Biochemist: The feature that stands out on this target is a tryptophan on a β-strand, a broad aromatic surface with an arginine as its neighbour. The target is a DUF3885 domain-containing protein from Streptomycetaceae, and the binder is a nanobody of 112 residues. Both are numbered sequentially along the chains shown, so the nanobody numbers follow no antibody scheme.

Target sequence: MRYRFPERWVRFHALPEGKRYATSDADHAEILDRHHALLGDLLGVAPVGDGGLVAITCSWSATGAPTPRDSTVAATTPGAAHWRSDDLATEPGFHSWWHFYVSATDLRDSALDRLLLCVADDMTDGVILTEPACSWAVHPYDGGVDVFAESIGMRDELASAYAAWLPSTLQGP

Starting nanobody: EVQLVESGGGLVQAGGSLRLSCVASGIPIEEHFPAWYRQPPGNERDWVATITVGLLFYADSVKGRFTVSRDNAKNTLYLQMNSLEPEDTATYYCWDADKRIWGQGTLVTVSS

Computed backbone of the complex, before any changes:
Amino acid sequence: MRYRFPERWVRFHALPEGKRYATSDADHAEILDRHHALLGDLLGVAPVGDGGLVAITCSWSATGAPTPRDSTVAATTPGAAHWRSDDLATEPGFHSWWHFYVSATDLRDSALDRLLLCVADDMTDGVILTEPACSWAVHPYDGGVDVFAESIGMRDELASAYAAWLPSTLQGP
Amino acid sequence: EVQLVESGGGLVQAGGSLRLSCVASGIPIEEHFPAWYRQPPGNERDWVATITVGLLFYADSVKGRFTVSRDNAKNTLYLQMNSLEPEDTATYYCWDADKRIWGQGTLVTVSS
Repeated sequence: MRYRFPERWVRFHALPEGKRYATSDADHAEILDRHHALLGDLLGVAPVGDGGLVAITCSWSATGAPTPRDSTVAATTPGAAHWRSDDLATEPGFHSWWHFYVSATDLRDSALDRLLLCVADDMTDGVILTEPACSWAVHPYDGGVDVFAESIGMRDELASAYAAWLPSTLQGP
Repeated sequence: EVQLVESGGGLVQAGGSLRLSCVASGIPIEEHFPAWYRQPPGNERDWVATITVGLLFYADSVKGRFTVSRDNAKNTLYLQMNSLEPEDTATYYCWDADKRIWGQGTLVTVSS
């Protein structure tokens, strides 16, 4: 995503001063506050309708048969359906299957908060949040969040509004 | 090369029904989240509906009247439009967010 459309991409820290992992309830609240601010702004420009969020979550295995997601992750996304499985191995004879699952969630759903904290605490990876029209994407990870905005203008607005959260190497001009 | 080709538009009286088709090539639609948009005359494109695996999403303005579906064997997305109103008049487009590509559009005109 970043490689394909670098002008629409921006990265933010999830905690002050580039702190990677939460060490307190206050850190968890800050992580959630930052994600809610970004998602709230992105949803404010999204189409009205079935206006919640689409969550993509995953599991991994050595074979192409889908495997259950981690039970804590699965509990945050009830009703998720297997979407696709890809062998993302980089060498012949080695397999690293990713199994992707799709579910609906909502910014106001406490289950989304639990999913975001699973990512921030490095309990899962490969989470993508989008909206039903798929106009933007958010990739939370341990230590931060990548936003693939709908436009260069929206990317620039987010970077300006949340400049204090930008990594020092990615801030600017 | 990815292509999306819409068809099935036309003139219909208010209260009528119409079914649109979008044939995809170059992508398997079951591995993408294809969507319908519409552009009323002189207006911006508005999102209408999206189909995912097991989940269907609709704009409030069409919920209950429109149904999105797909036929994976034909690599085709459908939009069934019932109880059509004059405000549904628009060019309807198929969209793929991953490739960021539009179809050519098909015109639907709803007369009163």

That tryptophan is Trp83, and the arginine is Arg84. How far can we trust what is said about them?

Structural biologist: As far as a model goes: the structures are computed, and every effect on binding is read from how a structure prediction model scores the interface, not from a measurement. Around target Trp83 lie strand residues Val54, Ile56, Val102, Ser103 and Ala104, and loop residues Asp50, Pro132 and Cys134. The nanobody covers them with its three CDRs and some framework.

Biochemist: Start with CDR2. What does Leu55→Arg do, trading a greasy side chain for a long, charged one?

Structural biologist: It falls far behind in the prediction, so the starting design stays the working design. Leu55 packs against target Ser103 and Ala104. With Arg55 the model finds no binding pose it trusts, so there are no new contacts to read. A likely reason is that a charged side chain is a poor replacement for a nonpolar one on this patch.

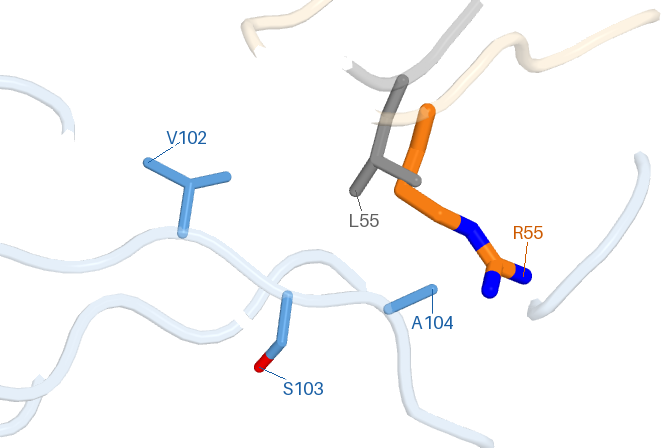
Leu55→Arg, with the old side chain in gray, the new one in orange, and target residues Val102, Ser103 and Ala104 in blue. These views use one predicted model apiece and draw its polar contacts as dashes; some don't hold up in repeat predictions, and the text doesn't count them.

Biochemist: In CDR1, Phe33→Trp swaps one aromatic for a larger one. How does it fare?

Structural biologist: The modelled interface improves, and this variant becomes the working design. Phe33 packs on target Trp83, Val102 and Cys134. Trp33 keeps all three, reaches Val54 and Ile56 as well, and its side chain hydrogen-bonds to the backbone of Pro132. Nearby, His32 gains a backbone hydrogen bond to Trp83, while Glu31 loses its salt bridge with Arg84. The larger aromatic surface, with a polar group Phe lacks, probably accounts for the gain.

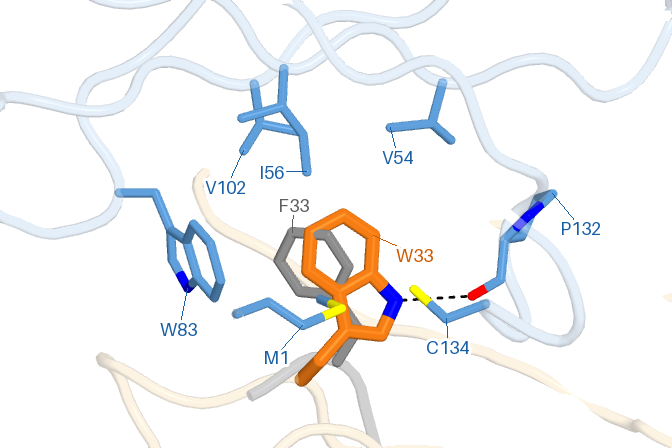
Phe33→Trp beside target residues Val54, Ile56, Trp83, Val102, Pro132 and Cys134, with Met1 also drawn.

Biochemist: Gly54→Asn, in CDR2, adds a small polar side chain where there was none. What follows?

Structural biologist: It comes out ahead in the prediction and is carried forward. The contacts don't say why: neither Gly54 nor Asn54 holds a steady contact with the target, and the one change elsewhere is a loss, Phe57 no longer packing on target Ala104.

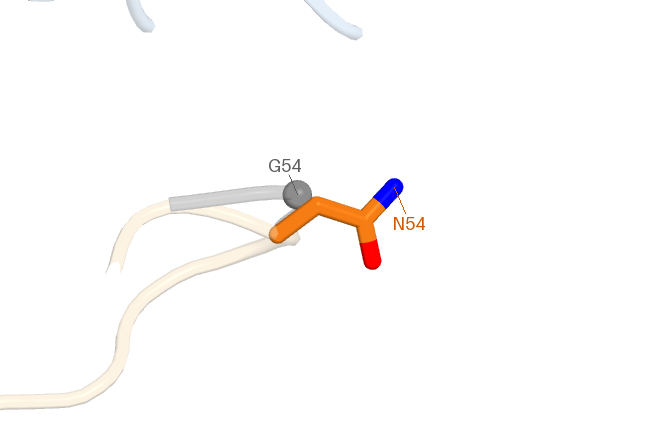
Gly54→Asn in CDR2, with no target residue close enough to be drawn.

Biochemist: Next is a pair, His32→Asp in CDR1 plus Asp98→Thr in CDR3. One adds an acid, the other removes one.

Structural biologist: The pair is computed to be unfavorable, and the working design stands. Asp32 keeps the backbone hydrogen bond to target Trp83 and forms a salt bridge with Arg84. Asp98 had held a salt bridge with that same arginine, and Thr98 merely grazes Trp83 and Arg84. So the charge pairing seems to be moved rather than added, and the two mutations can't be judged separately.

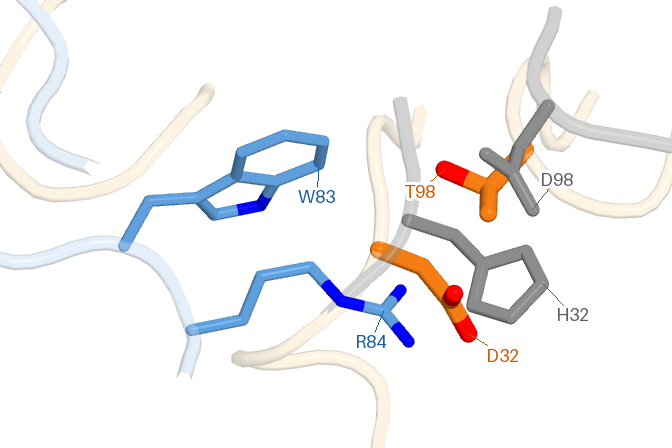
His32→Asp plus Asp98→Thr, near target residues Trp83 and Arg84.

Biochemist: What about Glu31→Leu in CDR1, which gives up a negative charge close to target Arg84?

Structural biologist: No real change is predicted, so it isn't adopted. Glu31 touches Arg84 through a backbone hydrogen bond and by packing, and Leu31 does both. Since Trp33 came in, Glu31 has had no salt bridge there, which may be why losing its charge costs so little. Asp98 also picks up a backbone hydrogen bond to target Arg4.

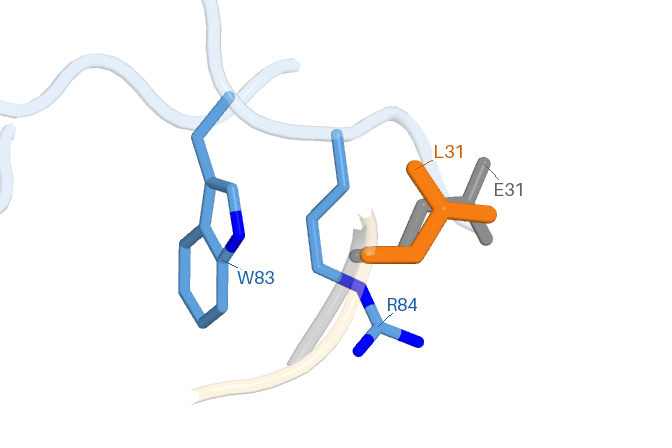
Glu31→Leu, with target residues Trp83 and Arg84.

Biochemist: Tyr58→Arg, at the end of CDR2, puts a positive charge near target Asp50. Does that help?

Structural biologist: Affinity is expected to stay about level, and the working design is kept. Tyr58 is tied to Asp50 by backbone hydrogen bonds. Arg58 loses them, makes only passing contact with Gly49 and Asp50, and shows no salt bridge. Elsewhere Thr52 gains packing on target Val102 and Leu55 on Ala104, while Val53 lets go of Val102. Those gains may offset the losses.

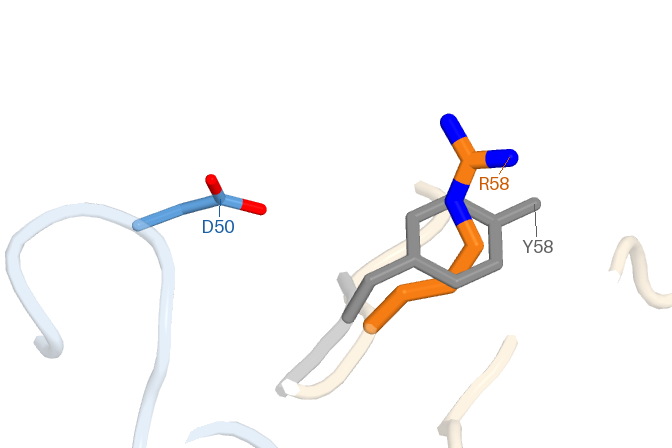
Tyr58→Arg, with target residue Asp50.

Biochemist: Thr50→Phe, also in CDR2, replaces a small polar residue with a large aromatic one. The outcome?

Structural biologist: A large predicted loss, so Thr50 stays. Its side chain hydrogen-bonds to the backbone of target Pro132 and packs on that proline. With Phe50 the model settles on no dependable pose. The simplest inference is that the new side chain is too big for the space.

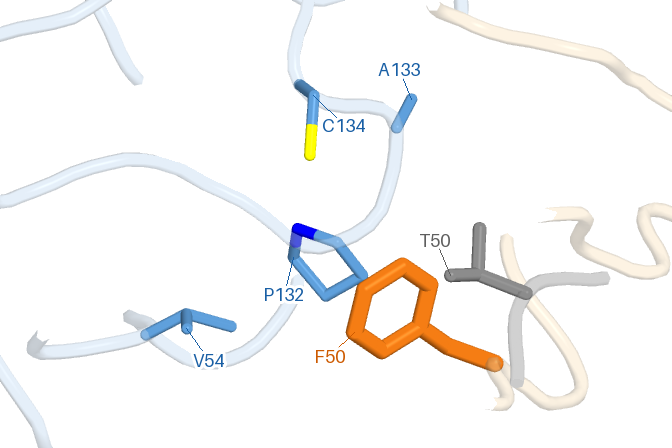
Thr50→Phe, with target residues Val54, Pro132, Ala133 and Cys134.

Biochemist: Then try Thr50→Trp, which is also large but can still donate a hydrogen bond.

Structural biologist: This one too is far behind in the prediction, again without a trustworthy pose, and the working design is unchanged. Because Trp has a polar group and Phe does not, size is the explanation that suits both variants.

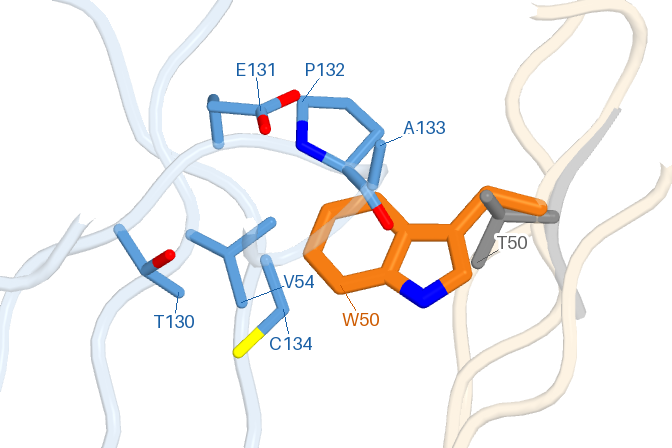
Thr50→Trp, laid onto the earlier design's pose, with target residues Val54, Thr130, Glu131, Pro132, Ala133 and Cys134.

Biochemist: Another CDR2 pair: Val53→Ile plus Tyr58→Lys. The first adds a little bulk, the second a positive charge.

Structural biologist: The modelled interface deteriorates badly, and neither mutation is kept. The contacts don't account for it. Ile53 holds on to target Ala81, Trp83 and Val102 and adds His82, and Lys58 retains the backbone hydrogen bonds to Asp50. The only listed loss is Glu31's packing on Arg84, which looks small beside so large a drop. Nothing here separates the two mutations.

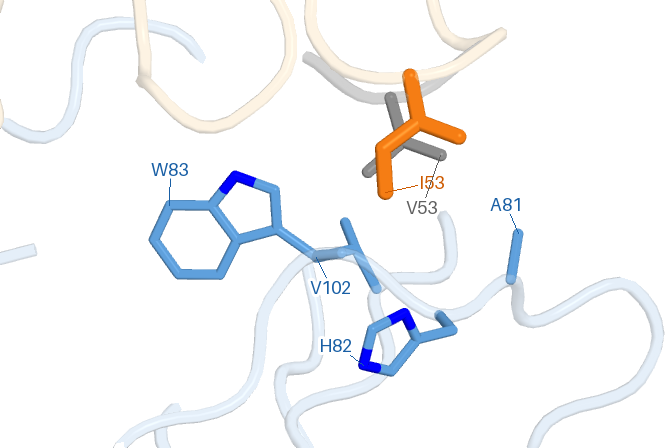
Val53→Ile, with target residues Ala81, His82, Trp83 and Val102.

Biochemist: Back to CDR1 with His32→Phe, an aromatic without the polar ring atoms.

Structural biologist: It is expected to reduce affinity, so His32 remains. The backbone hydrogen bond to target Trp83 survives, as it should when only the side chain differs. Around it, Glu31 loses its packing on Arg84 and Val53 its packing on Val102, while Phe57 gains Ala104. The disturbed neighbours may explain the loss, though that is a tentative reading.

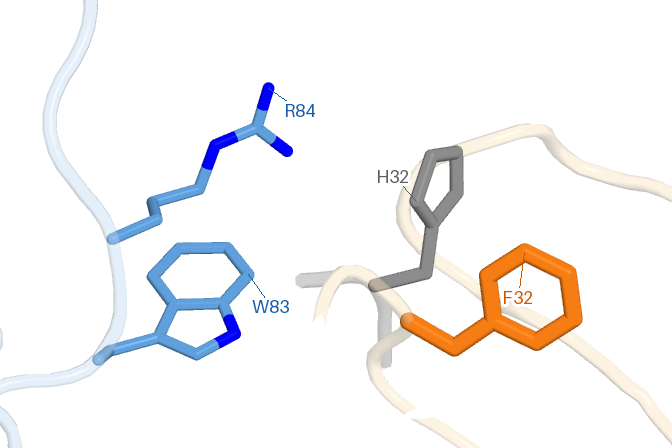
His32→Phe, with target residues Trp83 and Arg84.

Biochemist: Now Glu31→Arg plus Trp33→Leu, both in CDR1. One reverses a charge, the other shrinks an aromatic.

Structural biologist: Behind the working design in the prediction, and not carried forward. Arg31 sits near target Arg84, a like charge, yet it also forms a salt bridge with Asp86 and a side-chain hydrogen bond to the backbone of Ser85. Leu33 keeps only Trp83 and Cys134, giving up Val54, Ile56, Val102 and the hydrogen bond to Pro132. Asn54 gains contacts with Gly79 and Ala81, but Thr50 loses its packing on Pro132. Leucine's smaller surface is a plausible cause, though the pair leaves the blame shared.

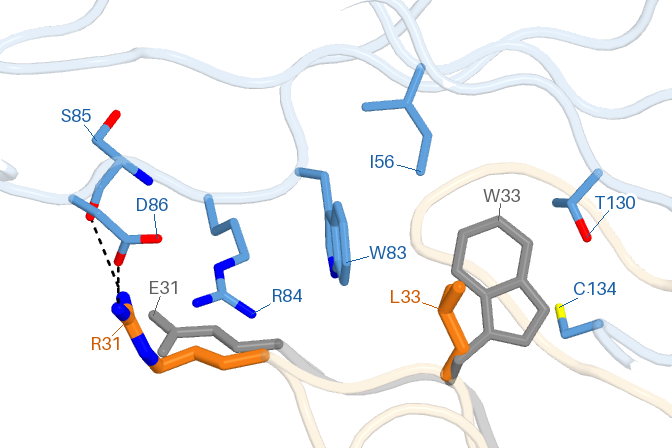
Glu31→Arg plus Trp33→Leu, with target residues Ile56, Trp83, Arg84, Ser85, Asp86, Thr130 and Cys134.

Biochemist: In CDR3, Ala97→Trp turns a very small side chain into the largest. What is predicted?

Structural biologist: A loss, so Ala97 stays. Ala97 packs on target Cys134. Trp97 does too, and adds a side-chain hydrogen bond to that residue's backbone. Asn54 also gains contacts, with Gly79, Ala81 and Val102. Against this, Trp33 loses its hydrogen bond to Pro132 and Thr50 its packing there. The bulk may be disturbing those neighbours.

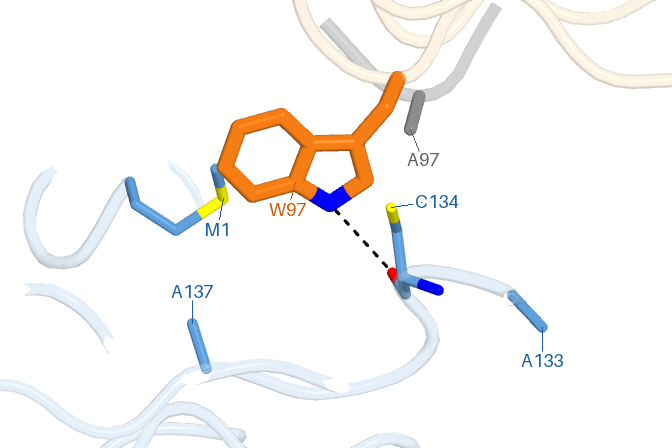
Ala97→Trp, with target residues Met1, Ala133, Cys134 and Ala137.

Biochemist: And Ala97→Tyr, a somewhat smaller aromatic?

Structural biologist: Computed to be unfavorable as well, leaving the working design as it was. Tyr97 still packs on target Cys134 but gains nothing new, and Trp47 of the framework loses its contact with target Pro47. Excess size fits both aromatic variants here.

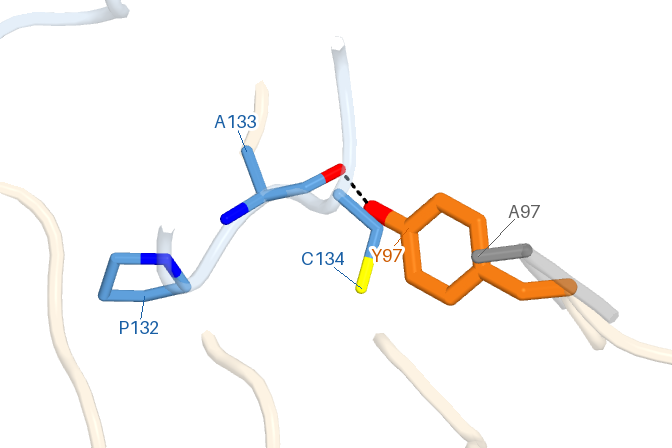
Ala97→Tyr, with target residues Pro132, Ala133 and Cys134.

Biochemist: Leu56→Glu in CDR2 plus Asp98→Leu in CDR3: one adds an acid, the other removes one.

Structural biologist: The pair is expected to enhance affinity and becomes the working design. Asp98 gives up its salt bridge with target Arg84, and Leu98 packs on Trp83 instead. Position 56 only skims Asp50, before and after. Thr52 now packs on Val102, and Asn54 packs on Ala81 and hydrogen-bonds to the backbone of Gly79. A nonpolar side chain suits the face of a tryptophan, which may be part of the gain, but neither mutation is tested alone.

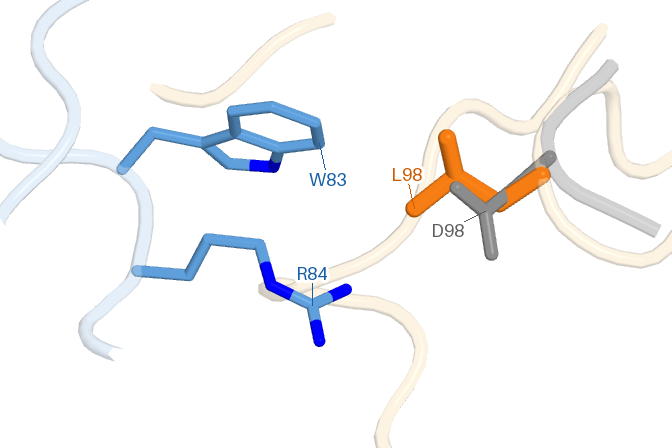
Asp98→Leu, with target residues Trp83 and Arg84.

Biochemist: With Leu98 in place, does Glu31→Leu behave any differently?

Structural biologist: No, it again comes out level in the prediction, and Glu31 is kept. The backbone hydrogen bond to target Arg84 and the packing on it are the same with either residue, which fits a side-chain charge that does little here.

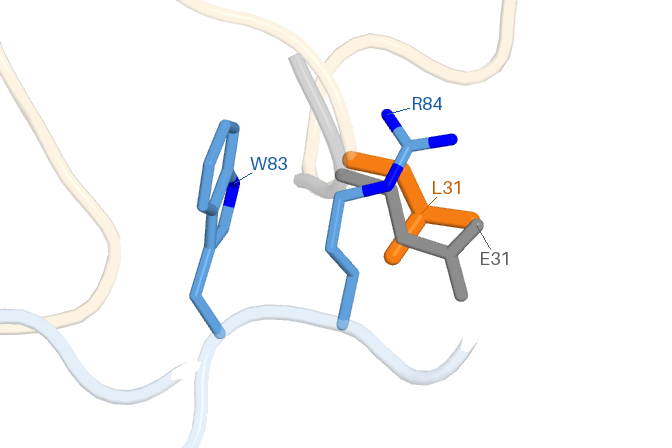
Glu31→Leu in the later working design, with target residues Trp83 and Arg84.

Biochemist: Which design is the overall best, then?

Structural biologist: The one carrying Phe33→Trp, Gly54→Asn, Leu56→Glu and Asp98→Leu, with a large predicted gain over the start.

Best design: EVQLVESGGGLVQAGGSLRLSCVASGIPIEEHWPAWYRQPPGNERDWVATITVNLEFYADSVKGRFTVSRDNAKNTLYLQMNSLEPEDTATYYCWDALKRIWGQGTLVTVSS

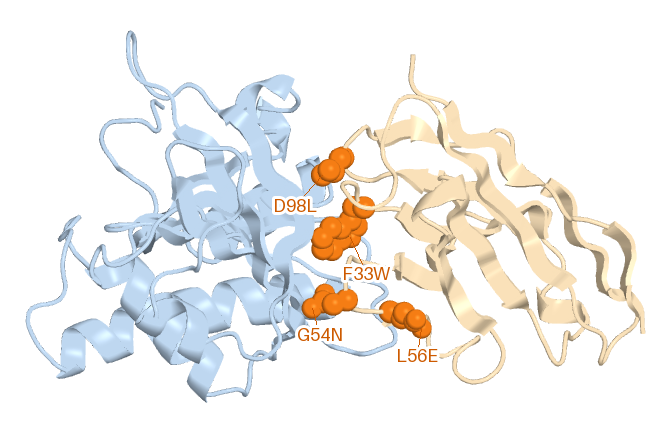
The whole final complex, with the target in pale blue, the nanobody in pale orange, and the side chains that differ from the start as orange spheres.

Biochemist: So what does this target want from a binder?

Structural biologist: The predictions favor a large aromatic at position 33, where Trp covers target Trp83, Val54, Val102 and Cys134 and bonds to Pro132. They favor small residues at two places: Thr50, which also hydrogen-bonds to Pro132, and Ala97 against Cys134. Position 55 should stay nonpolar over Ser103 and Ala104, at least rather than become Arg. Asn54 is favored over Gly, for reasons its first contacts don't show. Leu98 on Trp83 looks promising, but its gain came together with Glu56.

Biochemist: And what should be avoided?

Structural biologist: Large aromatics at 50 or 97, and Arg at 55. Replacing His32 is discouraged too: Phe alone is predicted to be worse, and Asp was behind in a pair. Position 31 tolerates Glu or Leu. At 58, Arg makes no difference, while Lys was only seen beside Ile53 in a pair that did badly, so both Lys58 and Ile53 remain open questions. Whether any of these designs really binds is unknown.